A minibinder against a Chitinophaga pectate lyase

The starting design is a 63-residue minibinder that lays its fourth strand along an edge of its target, pectate lyase from Chitinophaga sp. CF418. All structures and binding effects described here come from computation, not experiment.

Target: MGDGSQAEDQKPIFRLENGAVLKNVKIGAPGCDGVHVYGNATLENVQWPDVGEDAMTLKSKGTVTLTNCVAQKAYDKILQINADGTIILNNFKATTFGKVLRTNGSGQYAVTVTINGGTFSGGTNIVCTESVNLRVRYRNITTSSVTKLWEVPNSSQVSTY

Starting design: MTRIIKRDGVTLTITERDDEYDLVTEDENGKKARIIMSKEALPYIKALESYFPGIYEELKKLN

This is the structural model for those sequences.
């Protein structure tokens, strides 16, 4: 699957385009990048019991809604953001993680992150970004053993709703 | 190999390649959605839904 020389183009298990819906899937395939999204997508009841590299990567501008999804054992990050977009997490569960959501450090991506319910335990950050153009709003979350929930340039980028 | 299935106003086009399935749905208004799925993923999934009821069962028939 991935090799050390060209890891940025690893093949995903699923590539979702144009509003695709992925529902009721447990992703445990070895050695693959989980899900790549081009544009809009909906993921419902998708489980990553042992996240490999990334559970999901946003590859082109879009709105991605994840509902009742679970991700565990993410060494670095669960959701990689490589484009502008909107990420909506409804009842998201993350355990044993580095970062739940991370933007690519090469850009000032304009991203809106809405977290509507979730449980986050055993990690470093829920959101980690260098972008001043990213906004987080959240409600109804439970956290335990998370070093710093929001690693963002300005605390004003994060609000409750 | 390409298989076309129509159900309840939705057309599912399944294109089988060496290591993946290319799944395109088109509704009655012409709206399309696409999933490309690795064949290696099929044993690890319980269900797969797009805009086409029964898509997972149709994929299992190809194996």
């Amino acid at each position: 699957m991935g090799d050390g020389s060209q890891a940025e183009d690893q093949k995903p298990i699923f590539r979702l385009e144009n509003g695709a819906v992925l529902k009721n899937v447990k992703i445990g395939a070895p050695g693959c990048d989980g899900v790549h999204v081009y544009g809009n997508a909906t993921l419902e009841n998708v489980q990553w019991p042992d996240v490999g590299e990334d559970a999901m990567t946003l590859k082109s501008k879009g709105t991605v809604t994840l509902t009742n999804c679970v991700a565990q054992k993410a060494y670095d990050k669960i959701l990689q953001i490589n484009a502008d977009g909107t990420i909506i997490l409804n009842n998201f569960k993350a355990t044993t993680f580095g970062k739940v959501l991370r933007t690519n450090g090469s850009g000032q991506y304009a991203v809106t992150v809405t977290i509507n319910g979730g449980t986050f335990s055993g990690g470093t950050n829920i959101v980690c970004t260098e972008s001043v153009n990213l906004r987080v709003r959240y409600r109804n979350i439970t956290t335990s053993s998370v070093t710093k929930l929001w690693e963002v340039p300005n605390s004003s980028q994060v609000s409750t709703y | 190999m390409t298989r076309i299935i129509k159900r309840d106003g939705v057309t599912l086009t399944i294109t089988e390649r060496d290591d993946e399935y290319d799944l395109v749905t088109e509704d009655e208004n012409g709206k399309k959605a696409r999933i490309i799925m690795s064949k290696e993923a099929l044993p690890y999934i319980k269900a797969l839904e797009s805009y086409f009821p029964g898509i997972y069962e149709e994929l299992k028939k190809l194996n």

Binder residues Arg34, Ile36 and Ser38 form backbone hydrogen bonds with target residues Glu17, Arg15 and Ile13, respectively. The binder's Met37, Ala41 and Leu48 gather around target Phe14, while its Ile35 rests on target Leu16 and Ala20. Salt bridges link binder Arg34 to target Glu17, and binder Asp19 and Glu20 to target Lys11. Each mutant carries replacements in the binder and is compared with the baseline, the best design up to that point.

The first mutant, D19N with A33R, is predicted to impair binding severely. No reliable pose emerges. Asparagine removes the charge that paired with target Lys11, and arginine brings bulk to where alanine only grazed target residues Glu17 to Ala20. Either could be responsible.

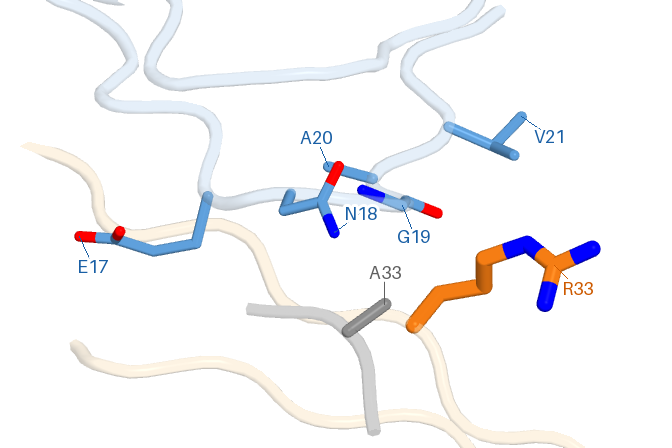
A33R beside target Glu17 to Val21, with the old side chain gray, the new one orange and target residues blue. Each close-up shows one of several predicted models, with close polar atoms joined by dashes; the text counts only contacts that most of the models share.

For R34Y with I36V, the predicted effect is strongly negative. The binder's placement becomes uncertain. Tyrosine cannot keep arginine's salt bridge to target Glu17, and valine offers less surface to target Arg15, although both retain the backbone groups needed for strand pairing.

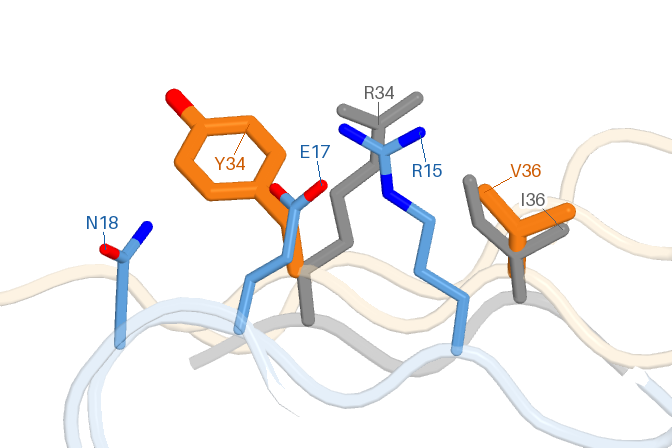
R34Y and I36V near target Arg15, Glu17 and Asn18, with the mutant laid onto the baseline pose.

Combining R34M and L48V is predicted to destabilize the complex greatly. The model settles on no dependable arrangement. Methionine is long and flexible like arginine but has no charge for target Glu17, while the shorter valine may fall short of target Phe14.

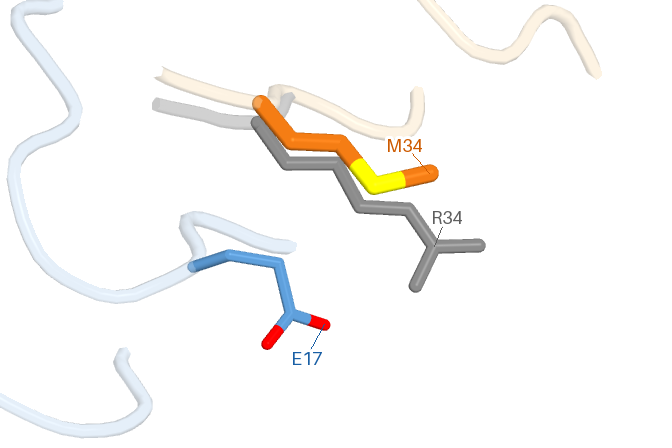
R34M beside target Glu17.

D19E with R34N is predicted to impair binding sharply. Again the pose is unresolved. Glutamate preserves the charge facing target Lys11, so the short, neutral asparagine opposite target Glu17 is the more obvious suspect, though the two effects cannot be separated.

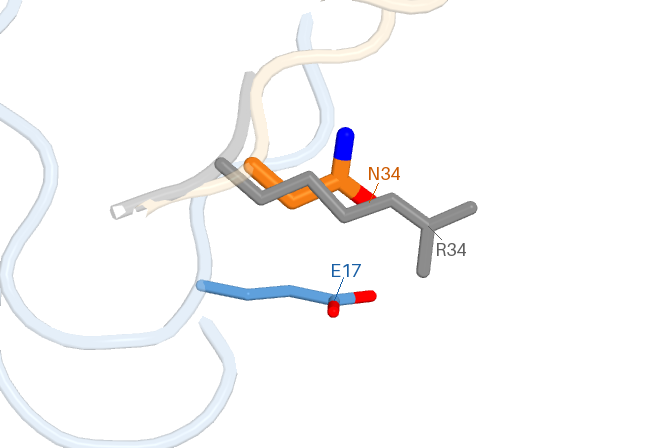
R34N beside target Glu17.

The pair A33S and L48F is predicted to improve binding greatly. Serine packs against target Ala20 and adds a hydrogen bond to the backbone of target Val21. Where leucine reached only target Phe14, phenylalanine also covers Leu22 and Val25, plausibly filling a hydrophobic patch more completely. Binder Ile35 shifts from target Ala20 toward Phe14 and Leu22, and binder Glu49 gains a backbone hydrogen bond with target Lys23. The Arg34 salt bridge disappears, as does binder Ala41's contact with target Phe14, so neither seems essential. Both replacements enter the baseline.

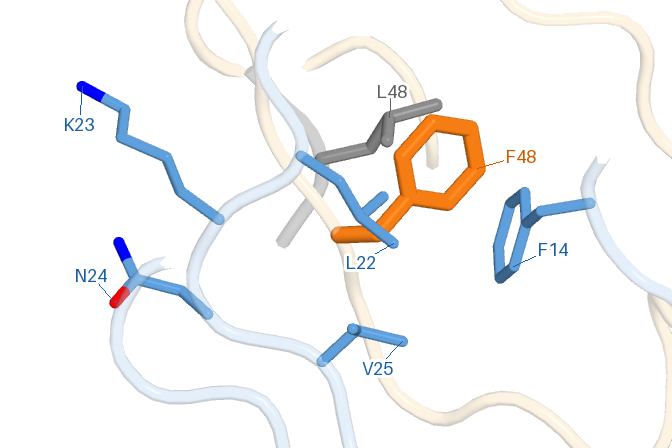
L48F among target Phe14 and Leu22 to Val25.

S38P with E49D is predicted to stabilize the complex further. Proline, which has no amide hydrogen, gives up the backbone bond to target Ile13 but packs against that residue and target Met1. Aspartate packs less against target Asn24 yet keeps the hydrogen bonds to it and to the Lys23 backbone. Binder Tyr44 and Ile45 also gain packing on target Gly28 and Val25, respectively, suggesting a closer overall fit. Both replacements are carried forward.

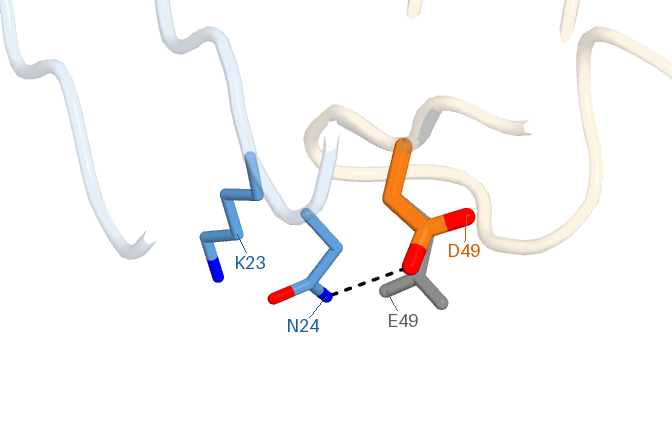
E49D beside target Lys23 and Asn24.

With Y44A and F48Y, the predicted effect is large and negative. Alanine keeps the backbone bond to target Gly28 but trades the ring's packing on target Gly28 and Ala29 for a contact with Pro30. Tyr48 still meets target Phe14, Leu22 and Val25, where its hydroxyl may be costly to bury. New contacts between binder Lys46 and target Lys26 do not compensate.

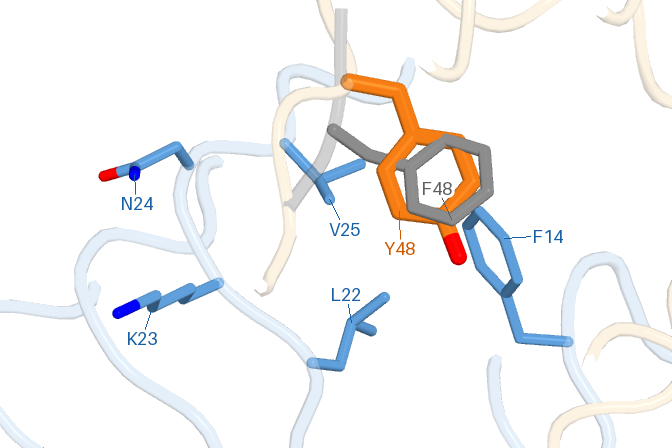
F48Y among target Phe14 and Leu22 to Val25.

E40K together with D49E is predicted to impair binding. Lysine loses glutamate's contact with target Met1. The restored Glu49 keeps the hydrogen bonds and again packs on target Asn24, but the binder's recently gained packing on target Gly28 and Val25 is lost. This is consistent with aspartate allowing a better fit, although the charge reversal may also contribute.

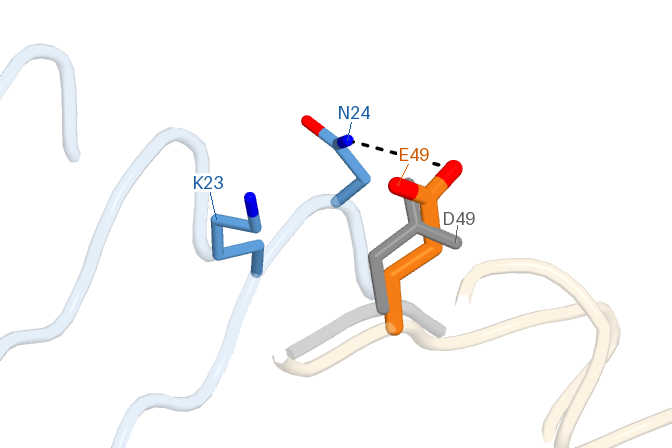
D49E beside target Lys23 and Asn24.

Pairing I36E with F48Y is predicted to destabilize the complex markedly. Glutamate gains a salt bridge to target Arg15 but also approaches the like charge of target Glu17. Tyrosine retains phenylalanine's partners, while binder Asp49 loses its hydrogen bond to target Asn24. Both Tyr48 mutants fare badly, which casts suspicion on the hydroxyl without isolating it.

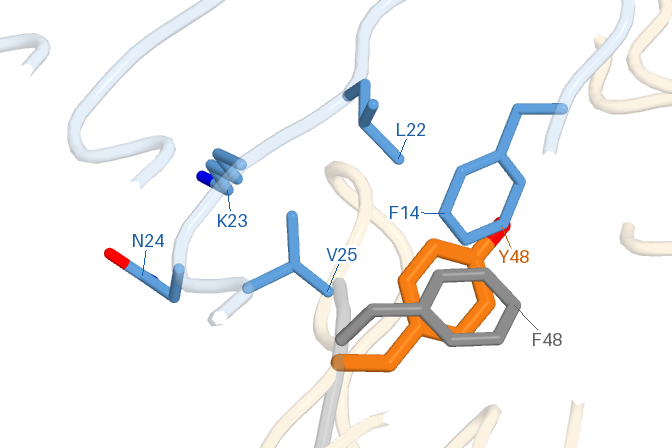
F48Y beside target Phe14 and Leu22 to Val25.

S33K with Y51L has a strongly negative predicted effect. No trustworthy pose is found. Lysine removes the hydroxyl that bonded to target Val21, and leucine replaces the ring that lay against the same residue. As with arginine earlier, a long cationic side chain may fit poorly at position 33.

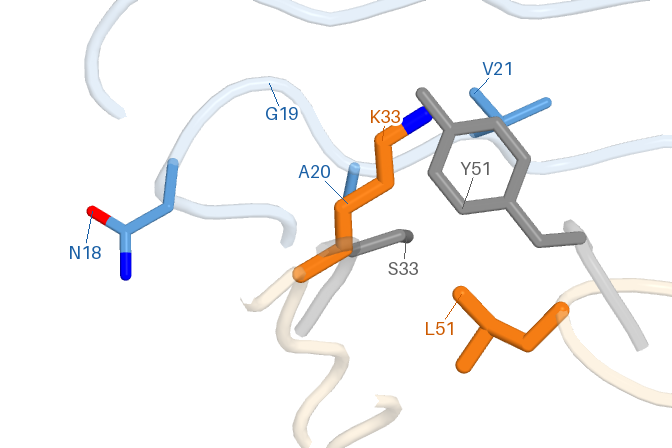
S33K and Y51L near target Asn18 to Val21.

The combination of S33A and Y56T is predicted to impair binding substantially. Alanine still touches target Ala20 but cannot hydrogen-bond to Val21 through its side chain. Binder Ile35 loses target Leu22 and binder Tyr44 loses target Gly28, even as the Arg34 salt bridge returns. This suggests that serine helps seat the binder. Neither residue at position 56 contacts the target consistently, but that replacement could act through the binder's own fold.

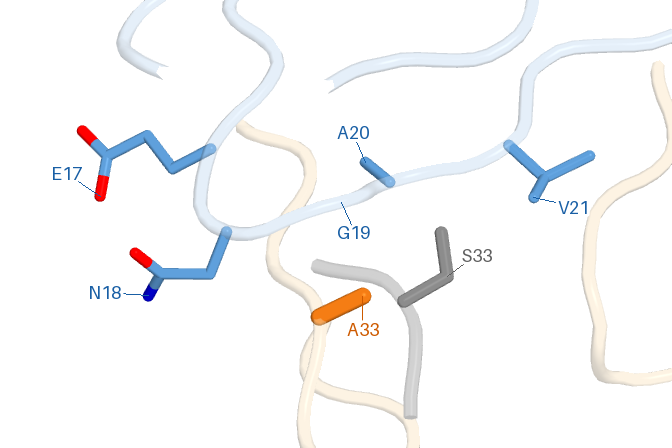
S33A beside target Glu17 to Val21.

Y44F with I45W is predicted to destabilize the complex severely. The docking becomes unreliable. Phenylalanine keeps the ring that covered target Gly28 and Ala29, whereas tryptophan is much larger than the isoleucine lodged among target Phe14, Val25 and Ile27. Crowding is a plausible cause.

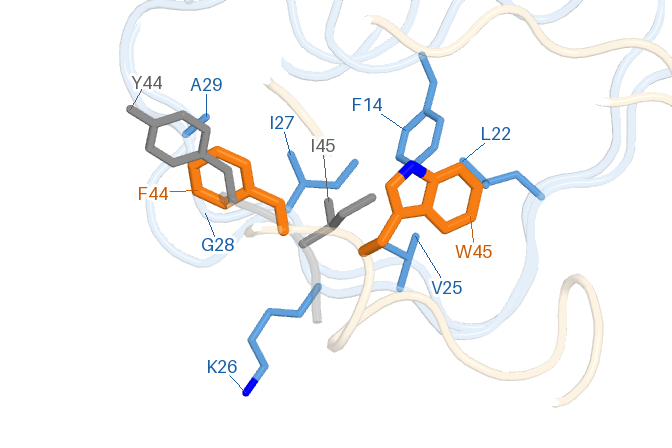
Y44F and I45W near target Phe14, Leu22 and Val25 to Ala29, with the mutant laid onto the baseline pose.

For R34A and I45D, the predicted effect is also strongly negative. There is no convincing pose to inspect. Alanine removes the long side chain that lay against target Glu17, and aspartate brings a charge to the hydrophobic site of Ile45, where shedding water would probably be expensive.

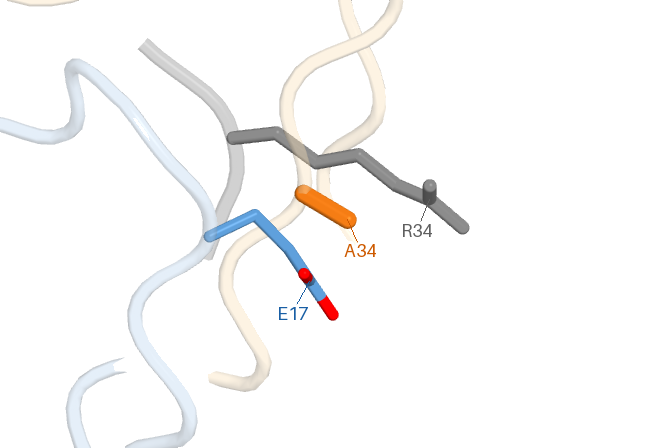
R34A beside target Glu17.

I36V with E40D leaves predicted binding essentially unchanged, and the baseline stays. Valine preserves both the backbone bond and the packing with target Arg15. Aspartate loses target Met1, and binder Arg34 comes near the like charge of target Arg15, with little net consequence. The tolerance of valine here points toward R34Y as the likelier problem in their earlier pairing.

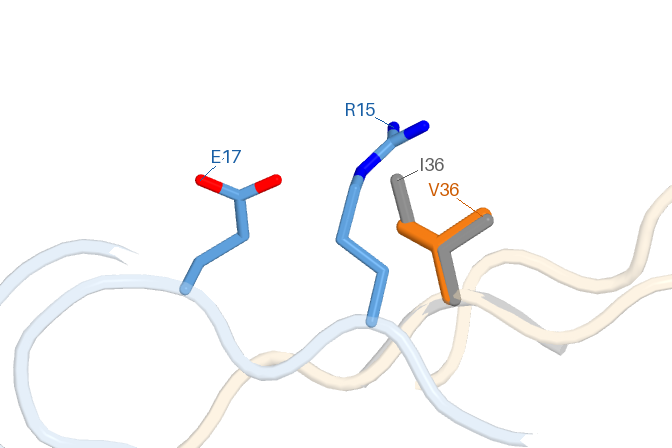
I36V beside target Arg15 and Glu17.

F48I combined with D49E is predicted to impair binding heavily. The binder has no well-defined position. Glu49 was compatible with a defined pose in earlier designs, so the likelier cause is isoleucine, whose branched shape may not span target Phe14, Leu22 and Val25 as the ring does.

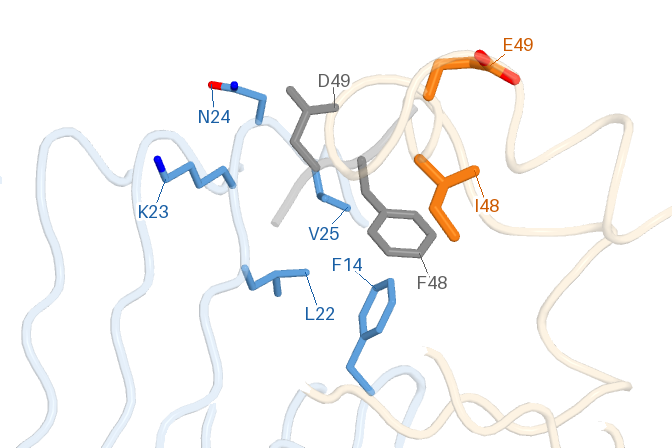
F48I and D49E near target Phe14 and Leu22 to Val25.

I45V with A47L is predicted to destabilize the complex considerably. Valine retains target Phe14 but loses Val25 and Ile27. Leucine reaches target Val25, which alanine only brushed, yet binder Phe48 loses target Phe14 and binder Asp49 loses its hold on target Lys23. The smaller residue, the larger one or both appear to unseat this loop.

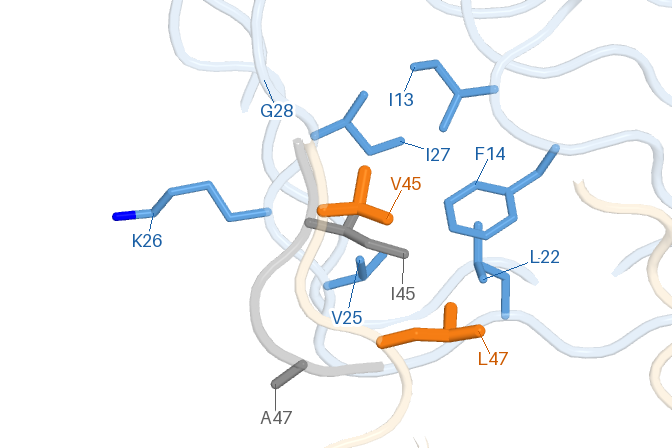
I45V and A47L near target Ile13, Phe14, Leu22 and Val25 to Gly28.

The best design overall carries A33S, S38P, L48F and E49D, and is predicted to bind far better than the start, with a confidently modelled interface.

Final design: MTRIIKRDGVTLTITERDDEYDLVTEDENGKKSRIIMPKEALPYIKAFDSYFPGIYEELKKLN

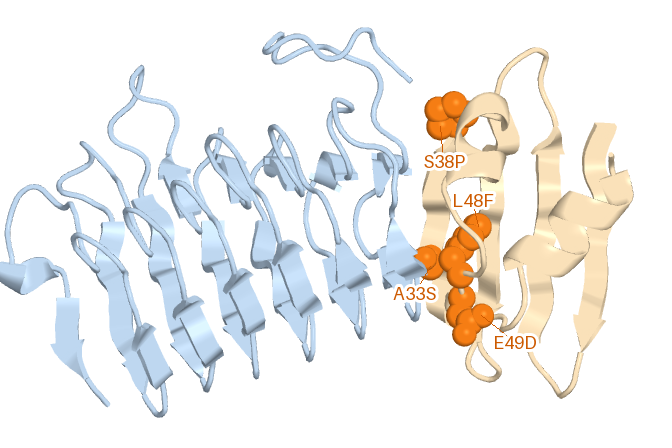
The whole final complex, with the target pale blue, the binder pale orange and side chains that differ from the start as orange spheres.

Against this target, the predictions favor a paired strand beside a closely fitted hydrophobic cluster. Binder positions 34 and 36 supply backbone bonds to target Glu17 and Arg15. Arginine is the safest choice at 34, even without its salt bridge, and isoleucine or valine suits 36. Binder Ile35, Met37, Ile45 and Phe48 surround target Phe14 and between them cover Leu16, Leu22, Val25 and Ile27. Around this core, the favored binder residues are a small hydrogen-bonding serine at 33, proline at 38, tyrosine at 44 and 51, and a short aspartate at 49, with Asp19 facing target Lys11.

The predictions argue against long cationic side chains at 33, an acid at 36, a change of size or charge at 45, and a hydroxyl or a smaller aliphatic side chain at 48. Because the replacements came in pairs, these preferences are inferences, best supported where several mutants agree.